The target is the damage-inducible protein DinB from Alphaproteobacteria, possibly a single domain of it, and the binder is a 118-residue nanobody. All structures and binding effects described here are computed and await testing by experiment.

Target sequence: MTDMTRMMTHYMAWANRVMMNSVAKLPEAEISKPRQALFGTIAHTFNHILVIEDIFRAHLEGRKHGYTARNTKASPPFAEVRERLGAMDLYYVDLAERLSVEELNETVHFEFVGGGAGAMTRQEILLHLVNHATYHRGFVSDMLFQIPFSADANDLTVFLRDAWPALKH

Starting nanobody: QVQLVQSGGGLVQAGGSLRLSCAASVRLSRLYVMGWYRQAPGKQRELVADIFFARYKDYADSGKGRFTISRDNAKNTVYLQMNRLKPEDTAVYYCHAVSVRRGIQEAWGQGTQVTVSS

In silico complex, binder last:
């Protein structure tokens, strides 16, 4: 139970970093290029992943956040997004390493951006973030294909083969 | 807590090579990331290269193609091979590691001077 949540949280951090490292090889113009995509650009798509992680961090910490929308109007430069998302993923990896089974099953109460009550266990929040990041990395993969460009492999099975065995206890 | 002990460095002429070493007090597989930063006089400390998730390597643009990070798991040691050194590579080089096993623990080596004369 806790081992699976730890593993998936490490996967999120690994996969985000692997893909962002690949994206960083592109010219800035490609990273910021407007495209027919949900968030418009590669940079903005990663920023959306970061925004959602930041929102849920506030919920987990029992504090308010300043976001009025889940989709921001603009994105910071990719280099800033990359740095901040890396630090945020490390926060979540650390959290997953420290939480007990009992703490993972405790319900966090919060308000969704745009209103409405939310109630989710810490484990459900962590798995949502992993799932959400994976979902949006898929859109990044599609944008990369159209350039064309291929990111380094970042599927869960690649992580389980090549990275996770050295990290598990 | 993680302890890092550096060796290597020194004075070299432009075009030369140096290898930096950093020994960790724990198995490298227990580290989230381990690598090298540098700080030139009057500048902010900047990433040079690191190894993350045990085997994945990342390089800053300034040393890409000239610097190679590697590791020896048996010795718990990470190396930075620096080739074709330029005067602008002159800085204090710091080994850095992060562990997440019992909360985030950040460790820095003592620093080693690299001086590249023109």
């Amino acid at each position: 139970m806790t081992d699976m949540t730890r593993m998936m949280t490490h996967y999120m951090a690994w996969a985000n970093r692997v893909m962002m490292n690949s994206v960083a090889k592109l010219p800035e113009a490609e990273i910021s290029k407007p495209r027919q995509a949900l968030f418009g650009t590669i940079a903005h798509t990663f920023n959306h992943i970061l925004v959602i992680e930041d929102i849920f961090r506030a919920h987990l910490e029992g504090r308010k956040h300043g976001y009025t929308a889940r989709n921001t109007k603009a994105s910071p430069p990719f280099a800033e997004v990359r740095e901040r998302l890396g630090a945020m993923d490390l926060y979540y990896v650390d959290l997953a390493e420290r939480l007990s089974v009992e703490e993972l099953n405790e319900t966090v109460h919060f308000e969704f951006v745009g209103g409405g009550a939310g109630a989710m266990t810490r484990q459900e929040i962590l798995l949502h973030l992993v799932n959400h990041a994976t979902y949006h990395r898929g859109f990044v993969s599609d944008m990369l294909f159209q350039i064309p460009f291929s990111a380094d492999a970042n599927d869960l099975t690649v992580f389980l083969r090549d990275a996770w065995p050295a990290l598990k206890h | 807590q993680v302890q890092l002990v550096q060796s290597g460095g020194g004075l070299v002429q432009a075009g030369g090579s140096l290898r930096l070493s950093c020994a960790a007090s724990v198995r490298l597989s227990r580290l989230y990331v381990m690598g090298w930063y540098r700080q030139a006089p009057g500048k902010q400390r900047e990433l040079v290269a690191d190894i993350f998730f045990a085997r994945y390597k990342d390089y800053a643009d300034s040393g890409k193609g000239r610097f190679t990070i590697s590791r020896d798991n048996a010795k718990n040691t990470v190396y930075l091979q620096m080739n074709r050194l330029k005067p602008e590579d002159t800085a204090v080089y710091y080994c850095h590691a992060v562990s997440v096993r019992r909360g985030i623990q950040e460790a820095w080596g003592q620093g080693t001077q690299v001086t590249v004369s023109s």

Numbering is sequential along each chain rather than by an antibody scheme. The nanobody sits on a mostly helical surface. In CDR2, Phe53 lies among target His10, Ala13, Trp14, Phe159, Ala163 and Leu167, with Phe52 against target Arg17 and Val18. Binder Asp50 and Asp58 form salt bridges with target Arg17, as does binder Arg55 with target Asp162. CDR1 and CDR3 cover target Leu90, Val93 and Asp94 and reach Ala166 and His169. Each trial alters the parent, the best design up to that point.

## Trial 1: Phe53Tyr

Phe53Tyr ranks far better than the starting design. The CDR2 ring keeps most of its packing, and the residue now hydrogen-bonds to target His10, including its backbone. The added hydroxyl probably anchors a ring already suited to this largely nonpolar site. This variant becomes the parent.

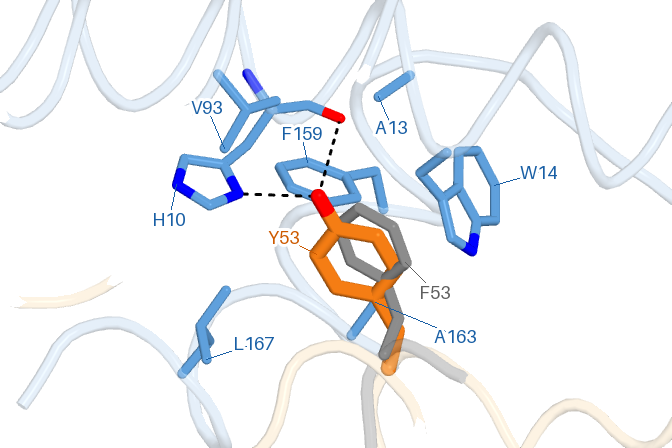
Phe53Tyr among target His10, Trp14, Phe159 and Leu167, with the old side chain gray, the new one orange and target residues blue. These views use one predicted model apiece and draw its polar contacts as dashes; the discussion ignores those that don't recur across predictions.

## Trial 2: Arg55Met

With Arg55Met in CDR2, computed binding goes down. Methionine still lies against target Asp162 but has no charge to form a salt bridge, a likely reason for the decline. Binder Tyr56 also loses contact with target Val18. Arg55 stays.

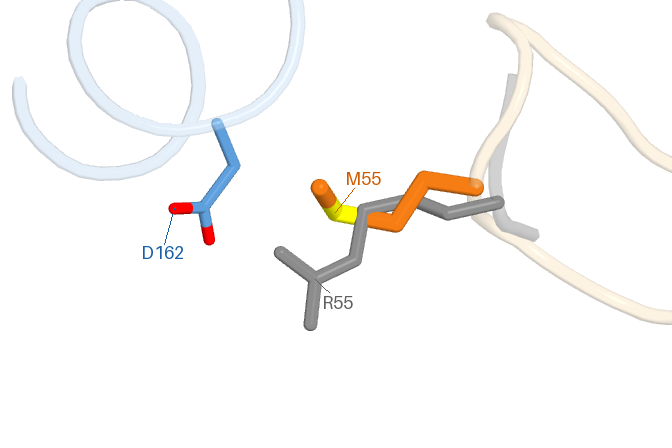
Arg55Met beside target Asp162.

## Trial 3: Asp58Leu

Asp58Leu leaves the ranking about level. This CDR2 position exchanges a salt bridge with target Arg82 for packing against Asn21, so either the two compensate or neither matters much. The parent keeps aspartate.

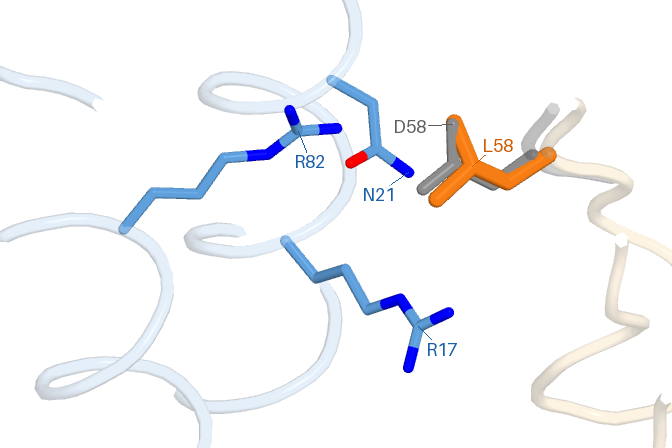
Asp58Leu with target Arg17, Asn21 and Arg82.

## Trial 4: Ser29Gly and Tyr53Gly

Together, Ser29Gly and Tyr53Gly rank far worse, and no reliable binding arrangement is predicted. In the parent, Ser29 of CDR1 touches target Ala166, while Tyr53 fills the site around target His10. Losing the ring is the likelier cause, though the pair is not separated. Neither is kept.

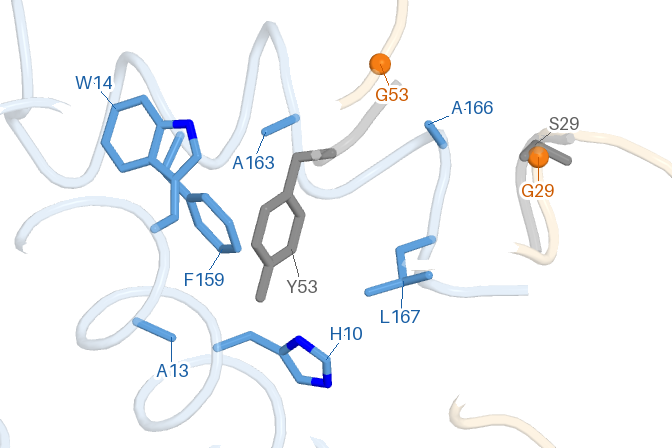
Tyr53Gly and Ser29Gly, overlaid on the parent's pose near target His10, Trp14 and Ala166.

## Trial 5: Ser29Phe and Ile104Leu

Computed binding falls sharply with Ser29Phe and Ile104Leu, and the nanobody's placement becomes uncertain. Phenylalanine may be too bulky beside target Ala166, or leucine's different branching may disturb CDR3 where Ile104 meets target Leu90 and Asp94. Both are discarded.

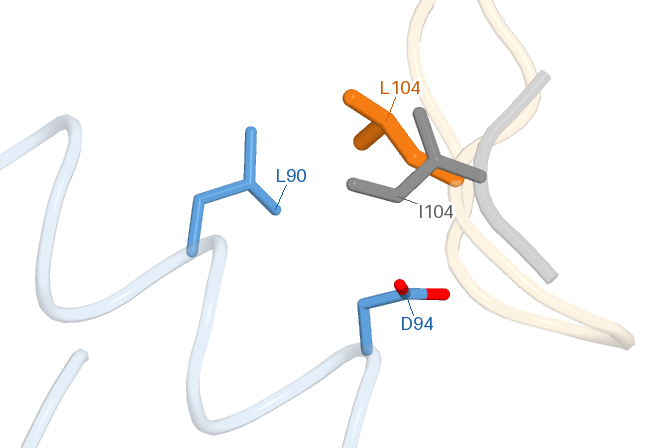
Ile104Leu, overlaid on the parent's pose beside target Leu90 and Asp94.

## Trial 6: Leu28Ile and Ile104Arg

The variant carrying Leu28Ile and Ile104Arg ranks better. Position 28 in CDR1 has no consistent target contact with either residue. Arg104 retains isoleucine's packing on target Leu90 and Asp94 and its backbone hydrogen bond to Asp94. A positive charge may suit that acidic neighbor, but no salt bridge appears, and the contacts leave the gain unexplained. Both substitutions carry forward.

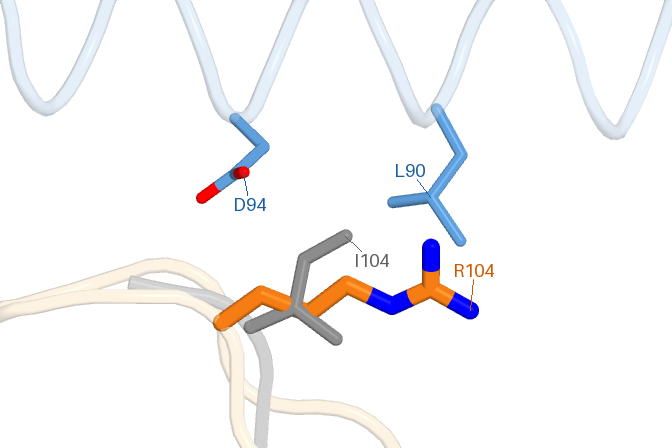
Ile104Arg beside target Leu90 and Asp94.

## Trial 7: Arg55Gly

Arg55Gly ranks far worse, with no dependable model of the complex. In this parent, Arg55 rests against target Asp162. Glycine removes both the charge and the packing that methionine preserved, and may loosen CDR2, which would account for the larger penalty. Arginine is retained.

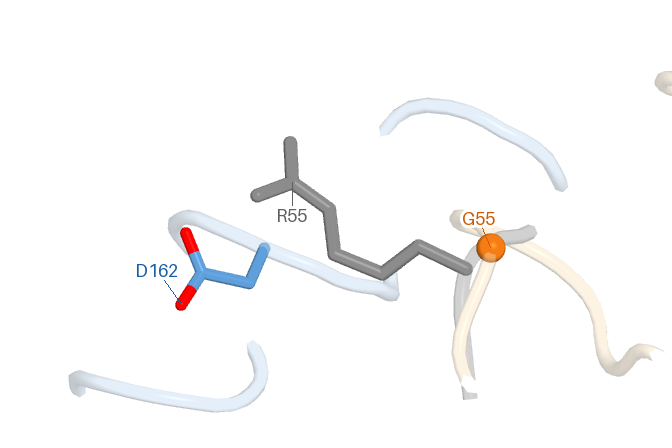
Arg55Gly, overlaid on the parent's pose beside target Asp162.

## Trial 8: Arg30Pro and Tyr53Arg

Combining Arg30Pro with Tyr53Arg sends computed binding far down and leaves the pose unresolved. Arg30 had touched target His169, and proline could constrain CDR1. Arginine at 53 replaces a flat ring with a flexible, charged chain, probably a poor match for target Trp14, Phe159 and Leu167. Either could be responsible, and the parent stands.

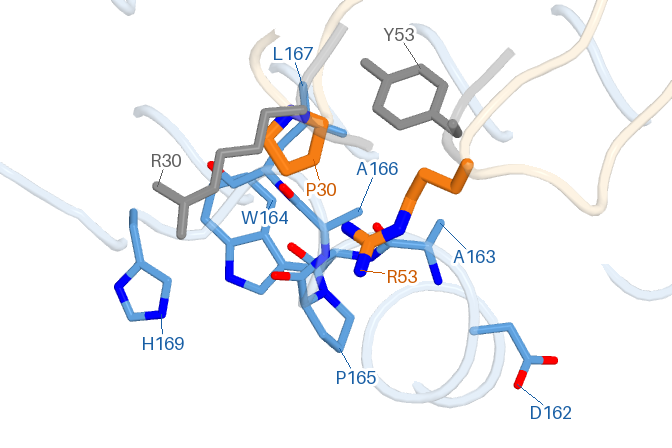
Tyr53Arg and Arg30Pro, overlaid on the parent's pose near target Ala163, Leu167 and His169.

## Trial 9: Gly103Glu and Arg104Gly

Gly103Glu with Arg104Gly in CDR3 ranks far worse. Where glycine only grazed the target, Glu103 forms a salt bridge with target Arg57, packs against Tyr91 and makes a backbone hydrogen bond to Asp94. Position 104, however, loses its hold on Asp94 and most contact with Leu90. Binder Tyr32 and Val98 also part from target Val93 and Leu90, respectively. The new polar contacts apparently cannot offset the lost packing, and the pair is dropped.

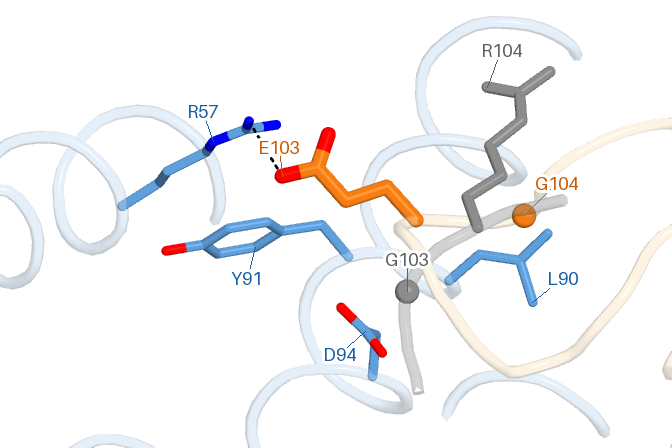
Gly103Glu and Arg104Gly near target Arg57, Leu90, Tyr91 and Asp94, with the parent overlaid on the new pose.

## Trial 10: Tyr32Phe and Val33Glu

Computed binding goes down with Tyr32Phe and Val33Glu in CDR1. Phe32 keeps the packing on target Leu90 and Val93, and Glu33 turns a marginal contact with target Arg17 into a salt bridge. These contacts do not explain the decline, though crowding another acid near binder Asp50 might contribute. Neither is adopted.

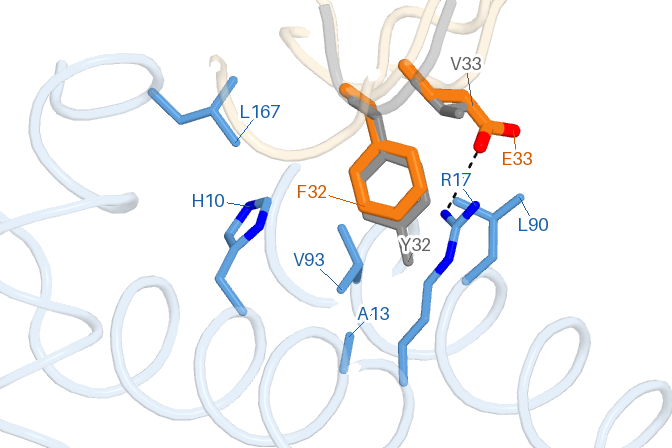
Tyr32Phe and Val33Glu with target Arg17, Leu90 and Val93.

## Trial 11: Phe52Trp, Ala54Gly, Val98Ile and Arg102Gly

Phe52Trp, Ala54Gly, Val98Ile and Arg102Gly together rank better. In CDR2, the larger ring of Trp52 keeps target Arg17 and Val18 and also reaches Trp14, while Gly54 gives up a faint contact with target Ala166. In CDR3, Ile98 lies on target Leu90 as valine did. Gly102 makes a backbone hydrogen bond to target Glu97, where arginine had no lasting contact. Broader packing and a more adaptable loop are plausible contributors, but no substitution can be credited alone. All four enter the parent.

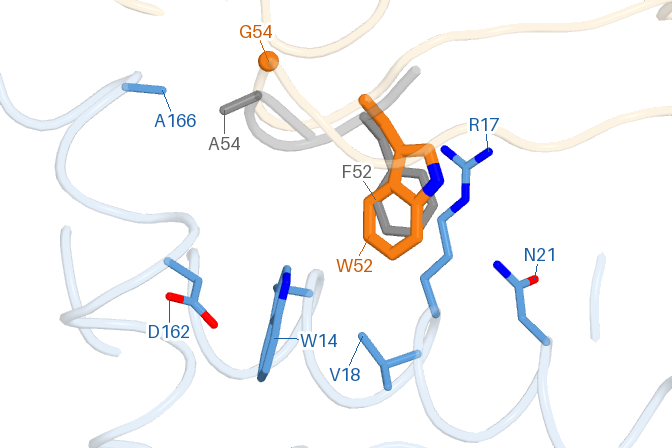
Phe52Trp and Ala54Gly near target Trp14, Arg17, Val18 and Ala166.

## Trial 12: Ile98Gly

Ile98Gly alone ranks far worse. Packing on target Leu90 disappears, binder Val100 leaves target Val93, and binder Tyr53 loses its bond to the backbone of target His10. Although binder Ser99 gains contact with target Asp94, a side chain at 98 seems to support the wider interface. Isoleucine stays.

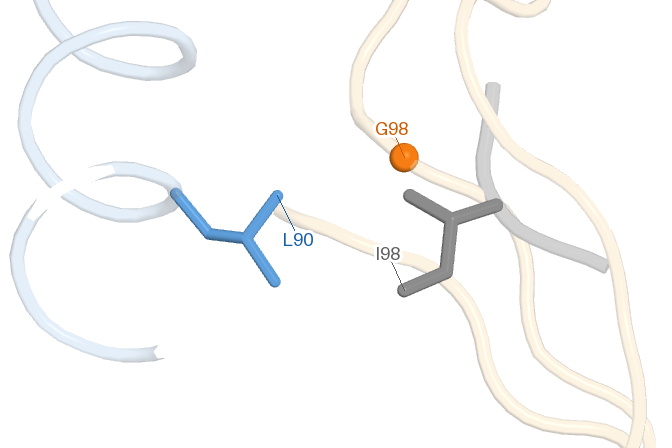
Ile98Gly beside target Leu90.

## Trial 13: Tyr53Val

Under Tyr53Val, computed binding drops steeply and no pose can be trusted. Valine is nonpolar but short, and lacks the hydroxyl for bonding to target His10. With the earlier variants, this suggests that the site needs aromatic size and shape. Tyr53 remains.

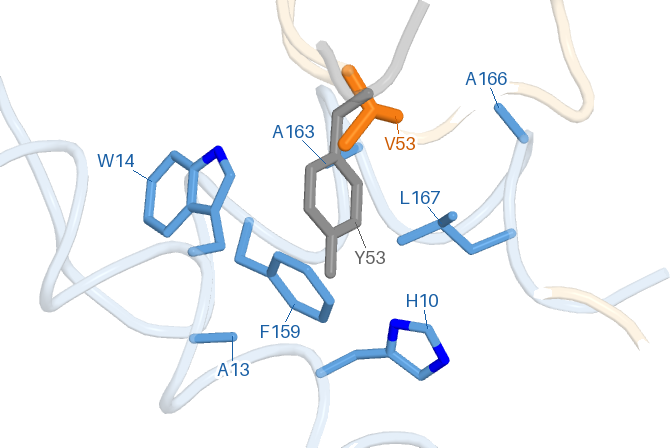
Tyr53Val among target His10, Trp14, Phe159 and Leu167.

## Trial 14: Trp52Asp and Arg101Tyr

The pair Trp52Asp and Arg101Tyr ranks far worse and yields no convincing complex. Aspartate cannot reproduce tryptophan's broad packing on target Trp14, Arg17 and Val18. In the parent's CDR3, Arg101 forms a salt bridge with target Glu97 and a hydrogen bond to the His169 backbone, despite lying near positively charged Arg6. Tyrosine cannot supply that bridge. Either loss could matter, and both substitutions are set aside.

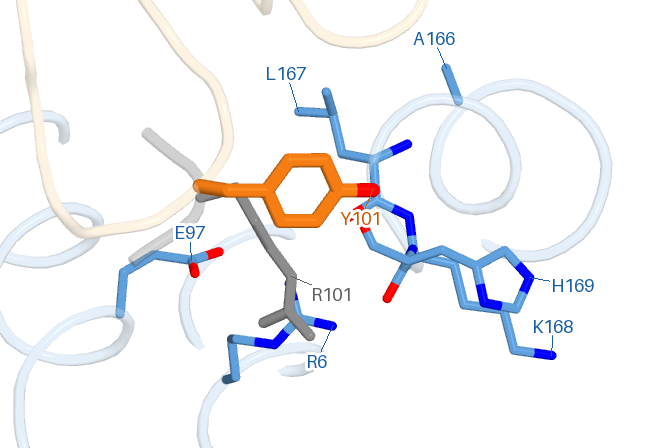
Arg101Tyr, overlaid on the parent's pose near target Arg6, Glu97 and His169.

## Trial 15: Tyr32Gln

Tyr32Gln lowers computed binding greatly. Glutamine still touches target Leu90 but loses Val93. Binder Trp52 shifts from target Trp14 and Val18 toward Leu90, and binder Asp50 loses its salt bridge with target Arg17. The ring at 32 may therefore help position CDR2 as well as cover a nonpolar patch. Tyrosine is kept.

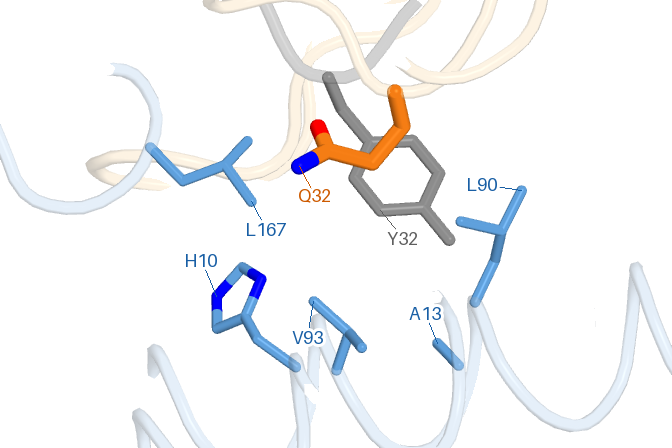
Tyr32Gln near target Leu90 and Val93.

## Trial 16: Ser29Pro and Ile98Pro

With Ser29Pro and Ile98Pro, the design ranks far worse. Position 29 remains at the fringe near target Ala166, and Pro98 still contacts target Leu90. However, binder Tyr32 loses that leucine, and binder Trp52 again leaves target Trp14 and Val18. Either proline might distort its loop, and neither carries forward.

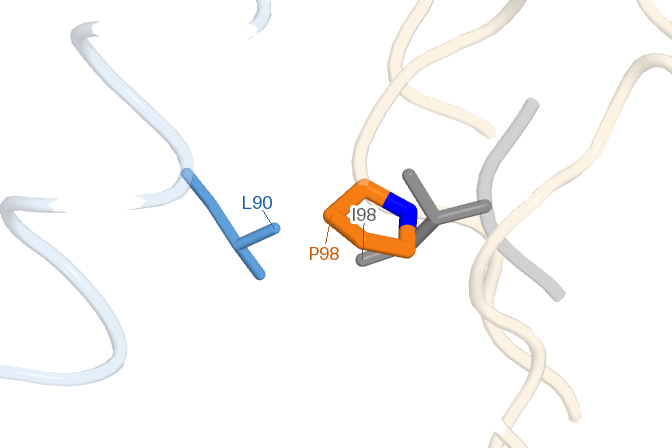
Ile98Pro beside target Leu90.

## Trial 17: Val100Leu

Computed binding goes down sharply with Val100Leu in CDR3. Leucine extends beyond target Val93 to Asp94 and Glu97, but binder Gly102 loses its backbone bond to Glu97, and binder Tyr53 stops packing on target His10. The longer side chain probably displaces its neighbors while pressing nonpolar atoms against acidic residues. Valine stays.

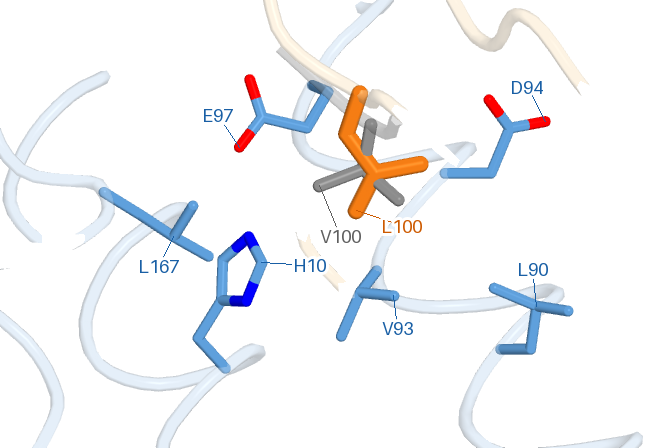
Val100Leu with target Val93, Asp94 and Glu97.

## Trial 18: Tyr32Val and Arg101Gln

Tyr32Val plus Arg101Gln ranks far worse. Val32 loses target Val93 and only brushes Leu90. Gln101 bonds to the backbone of target Ala166 and touches Leu167 and His169, but the salt bridge with Glu97 is gone. Binder Asp50 and Trp52 change contacts as they did with Tyr32Gln, suggesting that the missing ring contributes. The parent is unchanged.

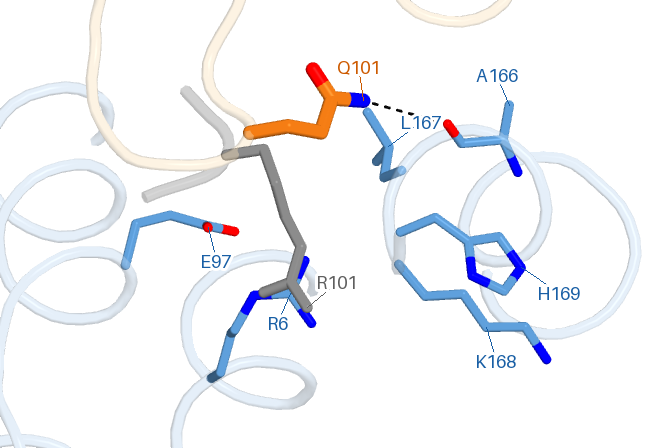
Arg101Gln near target Glu97, Ala166, Leu167 and His169.

## Final design and target preferences

The best design comes from trial 11 and ranks far better than the start, with a confidently predicted interface. It carries Leu28Ile, Phe52Trp, Phe53Tyr, Ala54Gly, Val98Ile, Arg102Gly and Ile104Arg.

Final nanobody: QVQLVQSGGGLVQAGGSLRLSCAASVRISRLYVMGWYRQAPGKQRELVADIWYGRYKDYADSGKGRFTISRDNAKNTVYLQMNRLKPEDTAVYYCHAISVRGGRQEAWGQGTQVTVSS

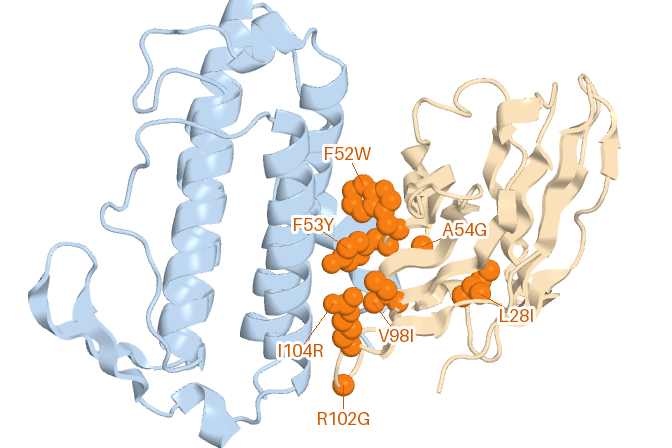
The final complex, with the target pale blue, the binder pale orange and side chains that differ from the start as orange spheres.

The predictions favor an aromatic core in the binder. Tyrosine at 53 has the clearest support, filling the site around target Trp14, Phe159 and Leu167 while bonding to His10. A ring at 32 covers target Leu90 and Val93, and tryptophan at 52, adopted only within a group, spans target Trp14, Arg17 and Val18. In CDR3, the models prefer a branched nonpolar residue at 98 against target Leu90 and compact valine at 100 against target Val93.

Around this core, they favor arginine at 55 facing target Asp162. Less directly, they support Arg101 and Gly102 near target Glu97, Arg104 over target Leu90 and Asp94, and Asp50 beside target Arg17, whereas position 58 tolerates leucine. The predictions argue against removing the rings, trimming 55 or 98 to glycine, lengthening 100, and trading established packing for extra salt bridges.